An arginine stood beside a leucine in the middle of the site, putting a positive charge and a greasy surface side by side on one helix. That helix belonged to our target, the flagellar protein FliJ from Parvularcula sp., and facing it was a minibinder of 90 residues. Every structure and every verdict on binding here was computed, and nothing was measured.

This was the target sequence: MTKKKFSETKALLSLTLNRLDVAETALGAALRRLSALDAAIAALVIDRARTADLLSLAAVEPMRRMAALRIEEMRRERRALETECEARQDETRQLLRQRIVLEAELTVLEDGTLRRRRNRA

And this was the starting binder: VVLFDLSDFPDASEDDREDLLELRLLFEALYDAAKDQGPGEVIKIAVRKVEKRVRALLRRLRRRGRDEAADRLRRAFRRFQRLMRDLRRR

Predicted complex (target, then binder):
């Protein structure tokens, strides 16, 4: 019974570790994409702000309008990516909880075994 | 509950920031677990395992010359311990 429970708990921990590796990889990738998108948006905002001093040039206005449209498009993409990042953090948090609880359960099972062996000595 | 933000650690390396994020998520997960199920032997052991991870990261941050980041992490962990202790009194 205890040996079977110990083995089952170790198997669950191994599964959880594999799933956690996948989840952390996906979260890291999503966070890097969000950071890159933030940088791209900031660069466009700065570039558009710089051309404000050039409004006397007839060709500048269409270019500024296109940049504004692109910025708004990228902000919409950012909201979707932010939602993905939140979901991936939630998934990772659940798996981290499962991992640490399983590790603690193994500790309890090991301490119980050691106590029984010590009591027999 | 939010114990710290990664923006509070601007001098941390990418590896350290990844470990800090994991610790934040783990603090949140353990707090939620203790709130939902009440603290017990398993949760107390889990908190001790988290303390070991915090101490290892503190040593690494200090070894890398990130003393301010280490101090911020230590304060966040002490706040986490207090929140967990307060749950037991309820």
């Amino acid at each position: 019974m205890t040996k079977k429970k110990f083995s089952e708990t170790k198997a669950l921990l191994s599964l959880t570790l594999n799933r956690l590796d996948v989840a952390e990889t996906a979260l890291g990738a999503a966070l890097r994409r969000l950071s890159a998108l933030d940088a791209a948006i900031a660069a466009l905002v700065i570039d558009r702000a710089r051309t404000a001093d050039l409004l006397s040039l007839a060709a500048v206005e269409p270019m500024r309008r296109m940049a504004a449209l692109r910025i708004e498009e990228m902000r919409r993409e950012r909201r979707a990516l932010e939602t993905e990042c939140e979901a991936r953090q939630d998934e990772t948090r659940q798996l981290l909880r499962q991992r640490i609880v399983l590790e603690a359960e193994l500790t309890v099972l090991e301490d119980g075994t050691l106590r029984r062996r010590r009591n027999r000595a | 509950v939010v114990l710290f933000d990664l923006s509070d650690f601007p001098d941390a390396s990418e590896d350290d920031r990844e470990d800090l994020l994991e610790l934040r998520l783990l603090f949140e997960a353990l707090y939620d677990a203790a709130k939902d199920q009440g603290p017990g032997e398993v949760i107390k052991i889990a908190v001790r395992k988290v303390e070991k991870r915090v101490r290892a990261l503190l040593r690494r941050l200090r070894r890398r010359g990130r003393d301010e980041a280490a101090d911020r992490l230590r304060r966040a962990f002490r706040r986490f311990q207090r929140l967990m202790r307060d749950l037991r009194r309820r």

At the outset, the binder's first helix laid L25, L26, A29 and L30 along target residues T92, R93, L96, R97 and I100. Its second helix reached further along, to the region of target E103 and A104. Each trial edited the best design so far, which I will call the template, and was compared with it.

Trial 1 combined A29D and L30I, and the variant was predicted to bind more weakly. In the binder's first helix, A29 had rested against target R93 and R97, and L30 against target I100. After the edits, the binder could not be placed with confidence. An aspartate near two arginines sounds attractive, but it may have lacked room, or the branched isoleucine may have fitted poorly. The template stayed.

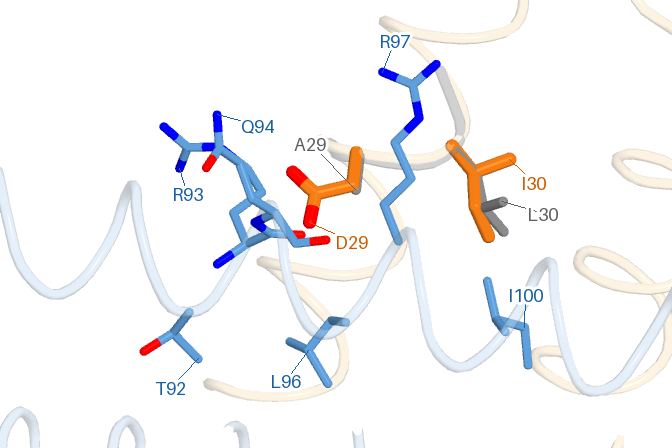
A29D and L30I laid onto the earlier pose near target R93, L96, R97 and I100, with old side chains gray, new ones orange and target residues blue. These views use one predicted model apiece and draw its polar contacts as dashes; a bond that most other predictions lack is treated as absent in the text.

Trial 2, L6W with I45A, was predicted to boost binding. Binder position 6, in a loop, made no steady target contact as either residue. I45, in the second helix, had touched target A104 and T107, and alanine gave up both. The pose shifted: binder E18 formed a salt bridge with target R32, and A29 moved from target R93 to L96, while binder L25 and L26 lost contact with target L96 and I100, respectively. Removing bulk perhaps let the binder settle differently, though neither edit was tested alone. Both entered the template.

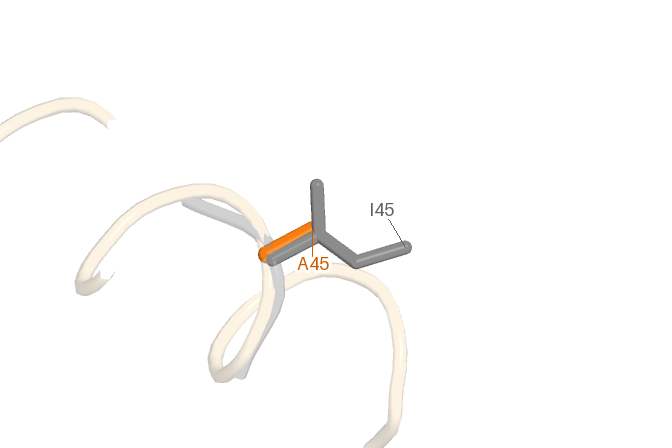
I45A, with the old binder laid onto the new pose and no target residue close enough to draw.

Trial 3 brought E22Q and A29L, a pair predicted to be severely damaging. Binder E22 had sat near the like charge of target E24, and A29 against target L96 and R97. No reliable pose remained. Since glutamine should have eased the repulsion, I suspect that leucine crowded the space alanine had occupied, but that is an inference. Neither edit was kept.

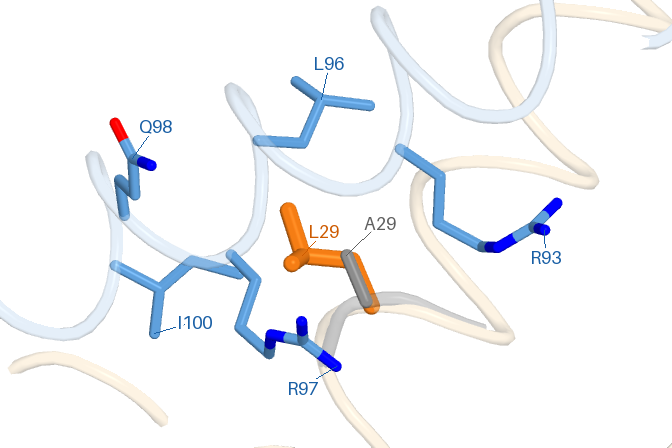
A29L laid onto the earlier pose, among target R93, L96, R97 and I100.

In trial 4, L21N and E41P were predicted to diminish binding sharply. L21, in the binder's first helix, had leaned on target L27 and Q89, whereas E41, in a loop, had no lasting contact. The variant had no dependable placement. Asparagine may have spoiled a hydrophobic contact, or proline may have constrained the loop awkwardly. The template was unchanged.

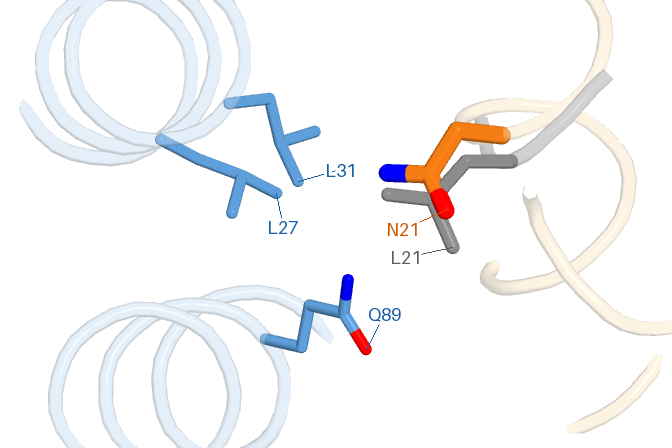
L21N beside target L27, L31 and Q89.

With W6R and D32Q, trial 5 was predicted to bind far more weakly. Binder W6 had no steady partner on the target, but D32, in the first helix, had formed a salt bridge with target R97. Again the pose became uncertain. Both edits made the binder more positive, which plausibly suited this arginine-rich surface poorly, and both were dropped.

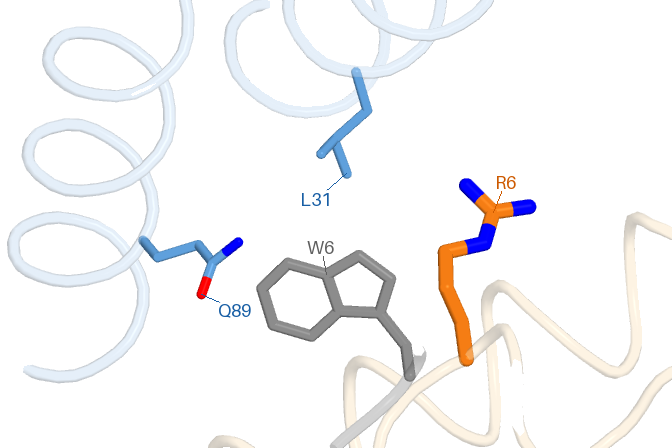
W6R, shown with target L31 and Q89.

Trial 6 made the single edit V42Y, which was predicted to be advantageous. In the binder's second helix, valine had touched target A104 and T107. Tyrosine lay across target I100, E103 and A104 and made a hydrogen bond to E103. A broad ring with a polar tip seemed to suit a patch that mixed nonpolar surface with an acid. Y42 joined the template.

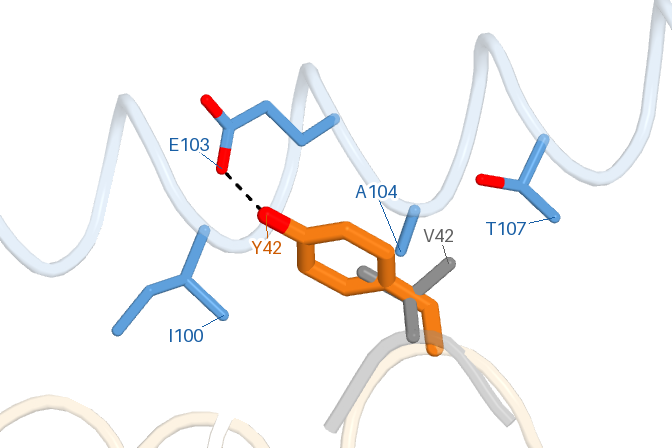
V42Y against target I100, E103, A104 and T107.

Trial 7 tried A29E alone, and predicted binding fell steeply. The alanine's contacts with target L96 and R97 gave way to a model with no trustworthy pose. Aspartate, leucine and now glutamate had all appeared here in weaker-ranked designs, and this time no second edit could share the blame. The simplest reading was that the helices came too close for a larger side chain, whatever its charge. A29 stayed.

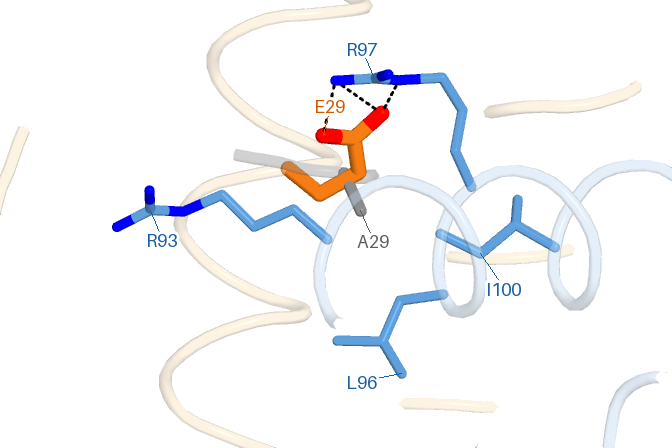
A29E among target R93, L96, R97 and I100.

D32W, in trial 8, was predicted to be highly damaging. In this template, binder D32 only grazed target R97. Tryptophan made fuller contact with it, and binder L25 picked up target R93, so the contacts did not explain the result. Losing a negative charge near the arginine may have mattered, which would also fit the earlier glutamine. The aspartate was retained.

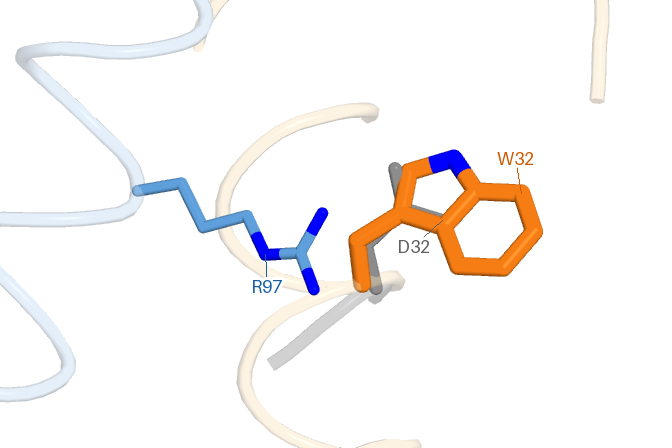
D32W next to target R97.

Trial 9 introduced L25T, and the variant was predicted to bind much more weakly. L25, in the binder's first helix, had nestled against target Q89 and T92, and with threonine no convincing pose emerged. Threonine is shorter, more polar and branched next to the backbone, so it probably could not fill the same space and supported the helix less well. The template kept its leucine.

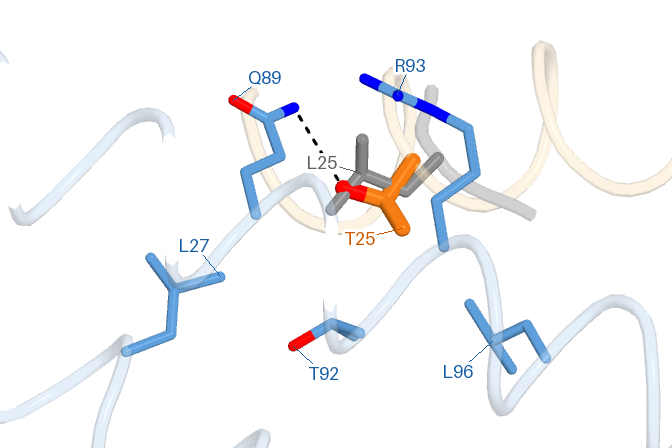
L25T facing target L27, Q89, T92, R93 and L96.

Trial 10 paired E18N with Y42V and was predicted to diminish binding greatly. Binder E18 had held a salt bridge to target R32, while asparagine found no steady partner. Returning position 42 to valine kept the contact with target A104 but lost I100 and E103, hydrogen bond included. Binder Q37 also let go of target V101. Contacts had thinned at both ends of the interface, and the cost could not be divided between the edits. Both were discarded.

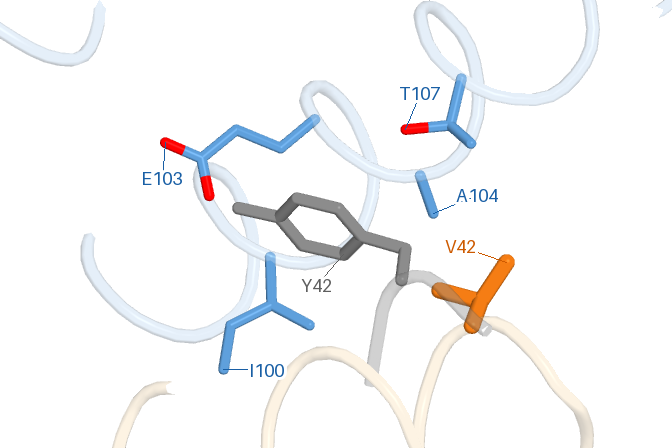
Y42V near target I100, E103, A104 and T107.

Trial 11 combined E22I and A33Q, and this design was predicted to bind more tightly. At binder position 22, isoleucine replaced a like-charge encounter with packing against target E24. Further along the first helix, A33 had touched target I100, whereas glutamine reached R97 and V101 and made a hydrogen bond to R97. Binder D32 gained a backbone hydrogen bond to that arginine, and binder K49 a salt bridge to target E103.

There were costs too. Binder R53 approached the like charge of target R99, Y42 lost its hydrogen bond, and binder E28 and Q37 stopped packing against target R93 and V101. Relieved repulsion and the new polar contacts could each have helped, and both edits were carried forward.

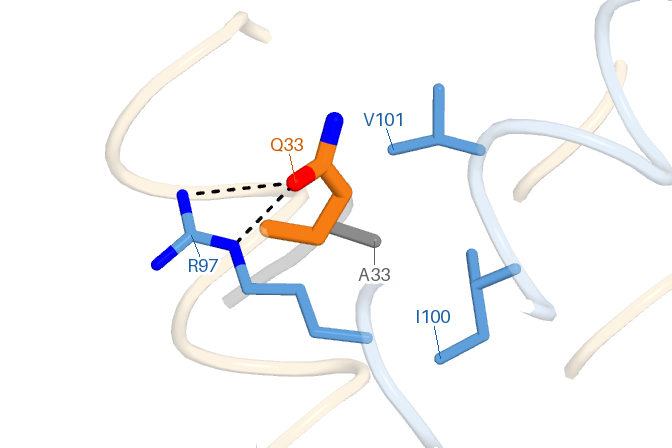
A33Q alongside target R97, I100 and V101.

For trial 12, the edits were L25I and Y42R, and they were predicted to be very damaging. Binder L25 had contacted target Q89 and T92, and Y42 target I100 and A104. The variant had no secure pose. Isoleucine shares threonine's branching near the backbone, so shape may have mattered at position 25, although putting a charge on a largely nonpolar contact at 42 could equally have been responsible. The template stood.

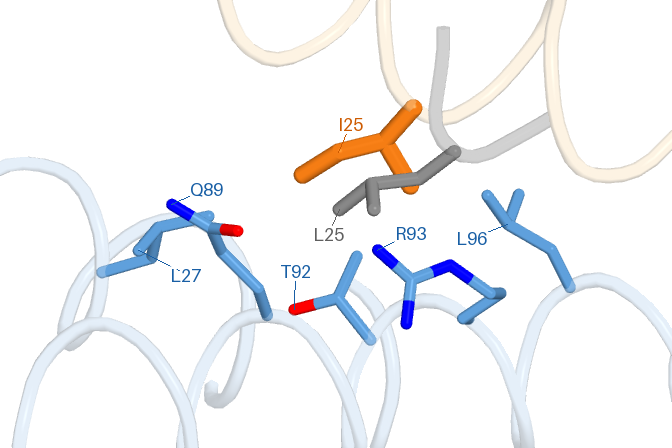
L25I facing target L27, Q89, T92, R93 and L96.

Trial 13, E14Q with L30T, was predicted to boost binding. Both positions lay in the binder's first helix. Glutamine kept the glutamate's contact with target R32 and added a hydrogen bond to target S35, while binder E18 gained packing against R32. Threonine only brushed target I100, where leucine had made full contact. Binder R24 was no longer close to the like charge of target R93, though D32 lost its backbone hydrogen bond to target R97 and Q33 its packing there. The new bond to S35 was a plausible contributor, but the edits were not separated. Both went into the template.

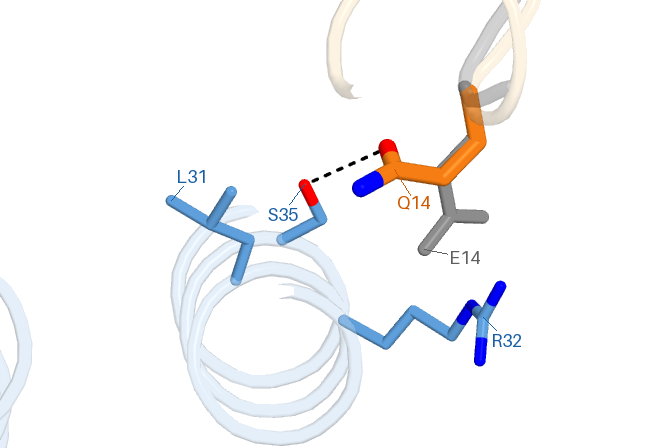
E14Q beside target L31, R32 and S35.

In trial 14, L26A was predicted to be tolerated, with little change either way. Binder L26 had lain against target L96, which alanine scarcely reached. Unlike its neighbour L25, this leucine seemed to contribute little. With no clear gain, the template remained as it was.

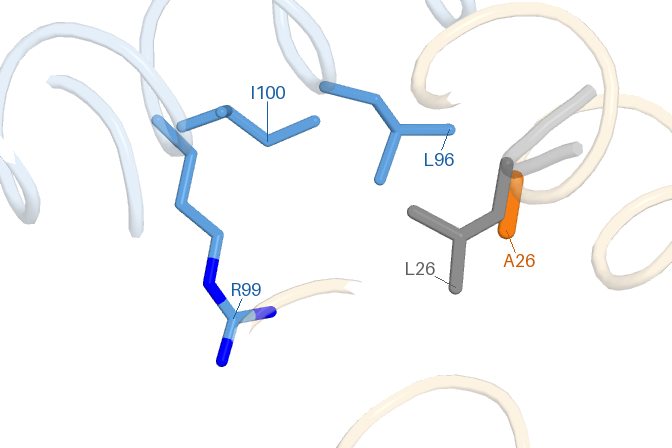
L26A near target L96, R99 and I100.

Trial 15 put D32E together with Y42V, and predicted binding was about the same. Glutamate kept the contact with target R97 and added a salt bridge, while valine touched target A104 as tyrosine had. Binder A46 gained target I100, and E18 lost its packing against target R32. Tyrosine may have mattered less by now, having already lost its hydrogen bond, or the two edits may have offset each other. Neither was adopted.

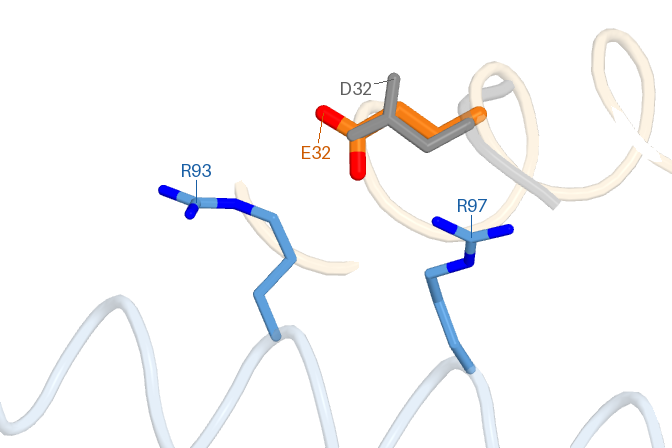
D32E with target R93 and R97.

Trial 16 tested D32E by itself, and it was predicted to be neutral. Both acids rested against target R97, this time without the added salt bridge. That argued against a hidden benefit from glutamate in the previous trial, and suggested that either acid would serve. D32 stayed.

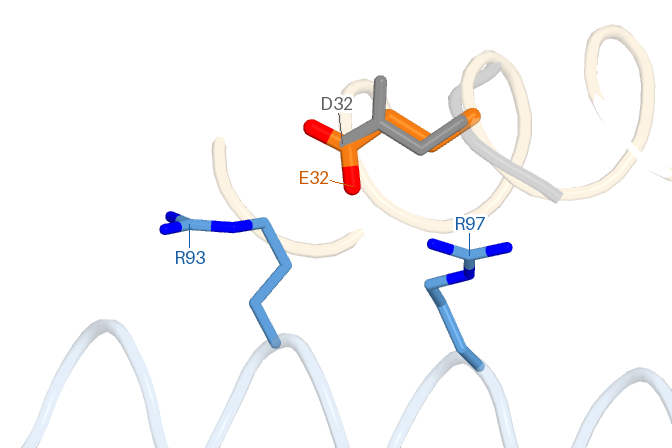
D32E as a single edit, near target R93 and R97.

Trial 17, D5S, left predicted binding essentially unchanged. This binder loop position had no steady target contact before or after. Binder Q33 and D36 gained packing against target R97, but with no evident benefit, and the edit was not kept.

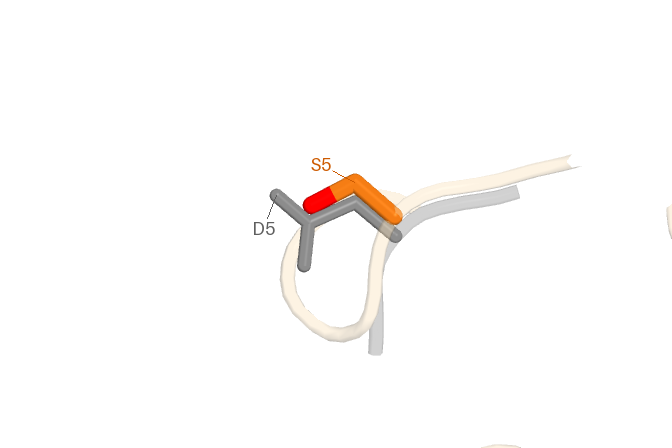
D5S, with no target residue close enough to draw.

The best design overall was therefore the one from trial 13, carrying L6W, E14Q, E22I, L30T, A33Q, V42Y and I45A. It had a confidently modelled interface and was predicted to bind far more tightly than the start.

Here is its sequence: VVLFDWSDFPDASQDDREDLLILRLLFEATYDQAKDQGPGEYIKAAVRKVEKRVRALLRRLRRRGRDEAADRLRRAFRRFQRLMRDLRRR

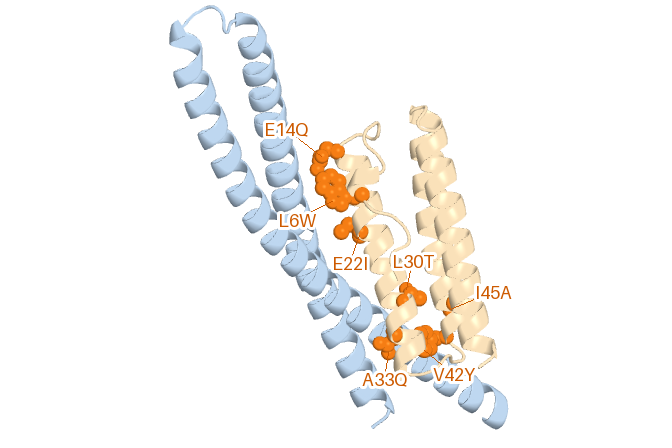
The whole final complex, with the target pale blue, the binder pale orange and side chains that differ from the start as orange spheres.

So what did this target want? The predictions favored a binder helix with leucine at 25 against target Q89 and T92, and a small alanine at 29 against target L96 and R97. Those two positions had the clearest support from single edits, along with an acid at 32, which joined binder Q33 and D36 around target R97. Tyrosine at 42, near target A104, was predicted to help when introduced, though valine later seemed to serve as well.

On the less direct evidence of paired edits, the predictions also favored leucine at 21 against target L27 and L31, glutamate at 18 for target R32, glutamine at 14 for target S35, and an uncharged residue at 22 opposite target E24. Salt bridges from binder E28 to target R93 and from K49 to target E103 completed the modelled interface, but were never tested by an edit. What the predictions argued against was enlarging position 29, putting a residue branched near the backbone at 25, or giving up the acid at 32, even for a side chain that made more contact.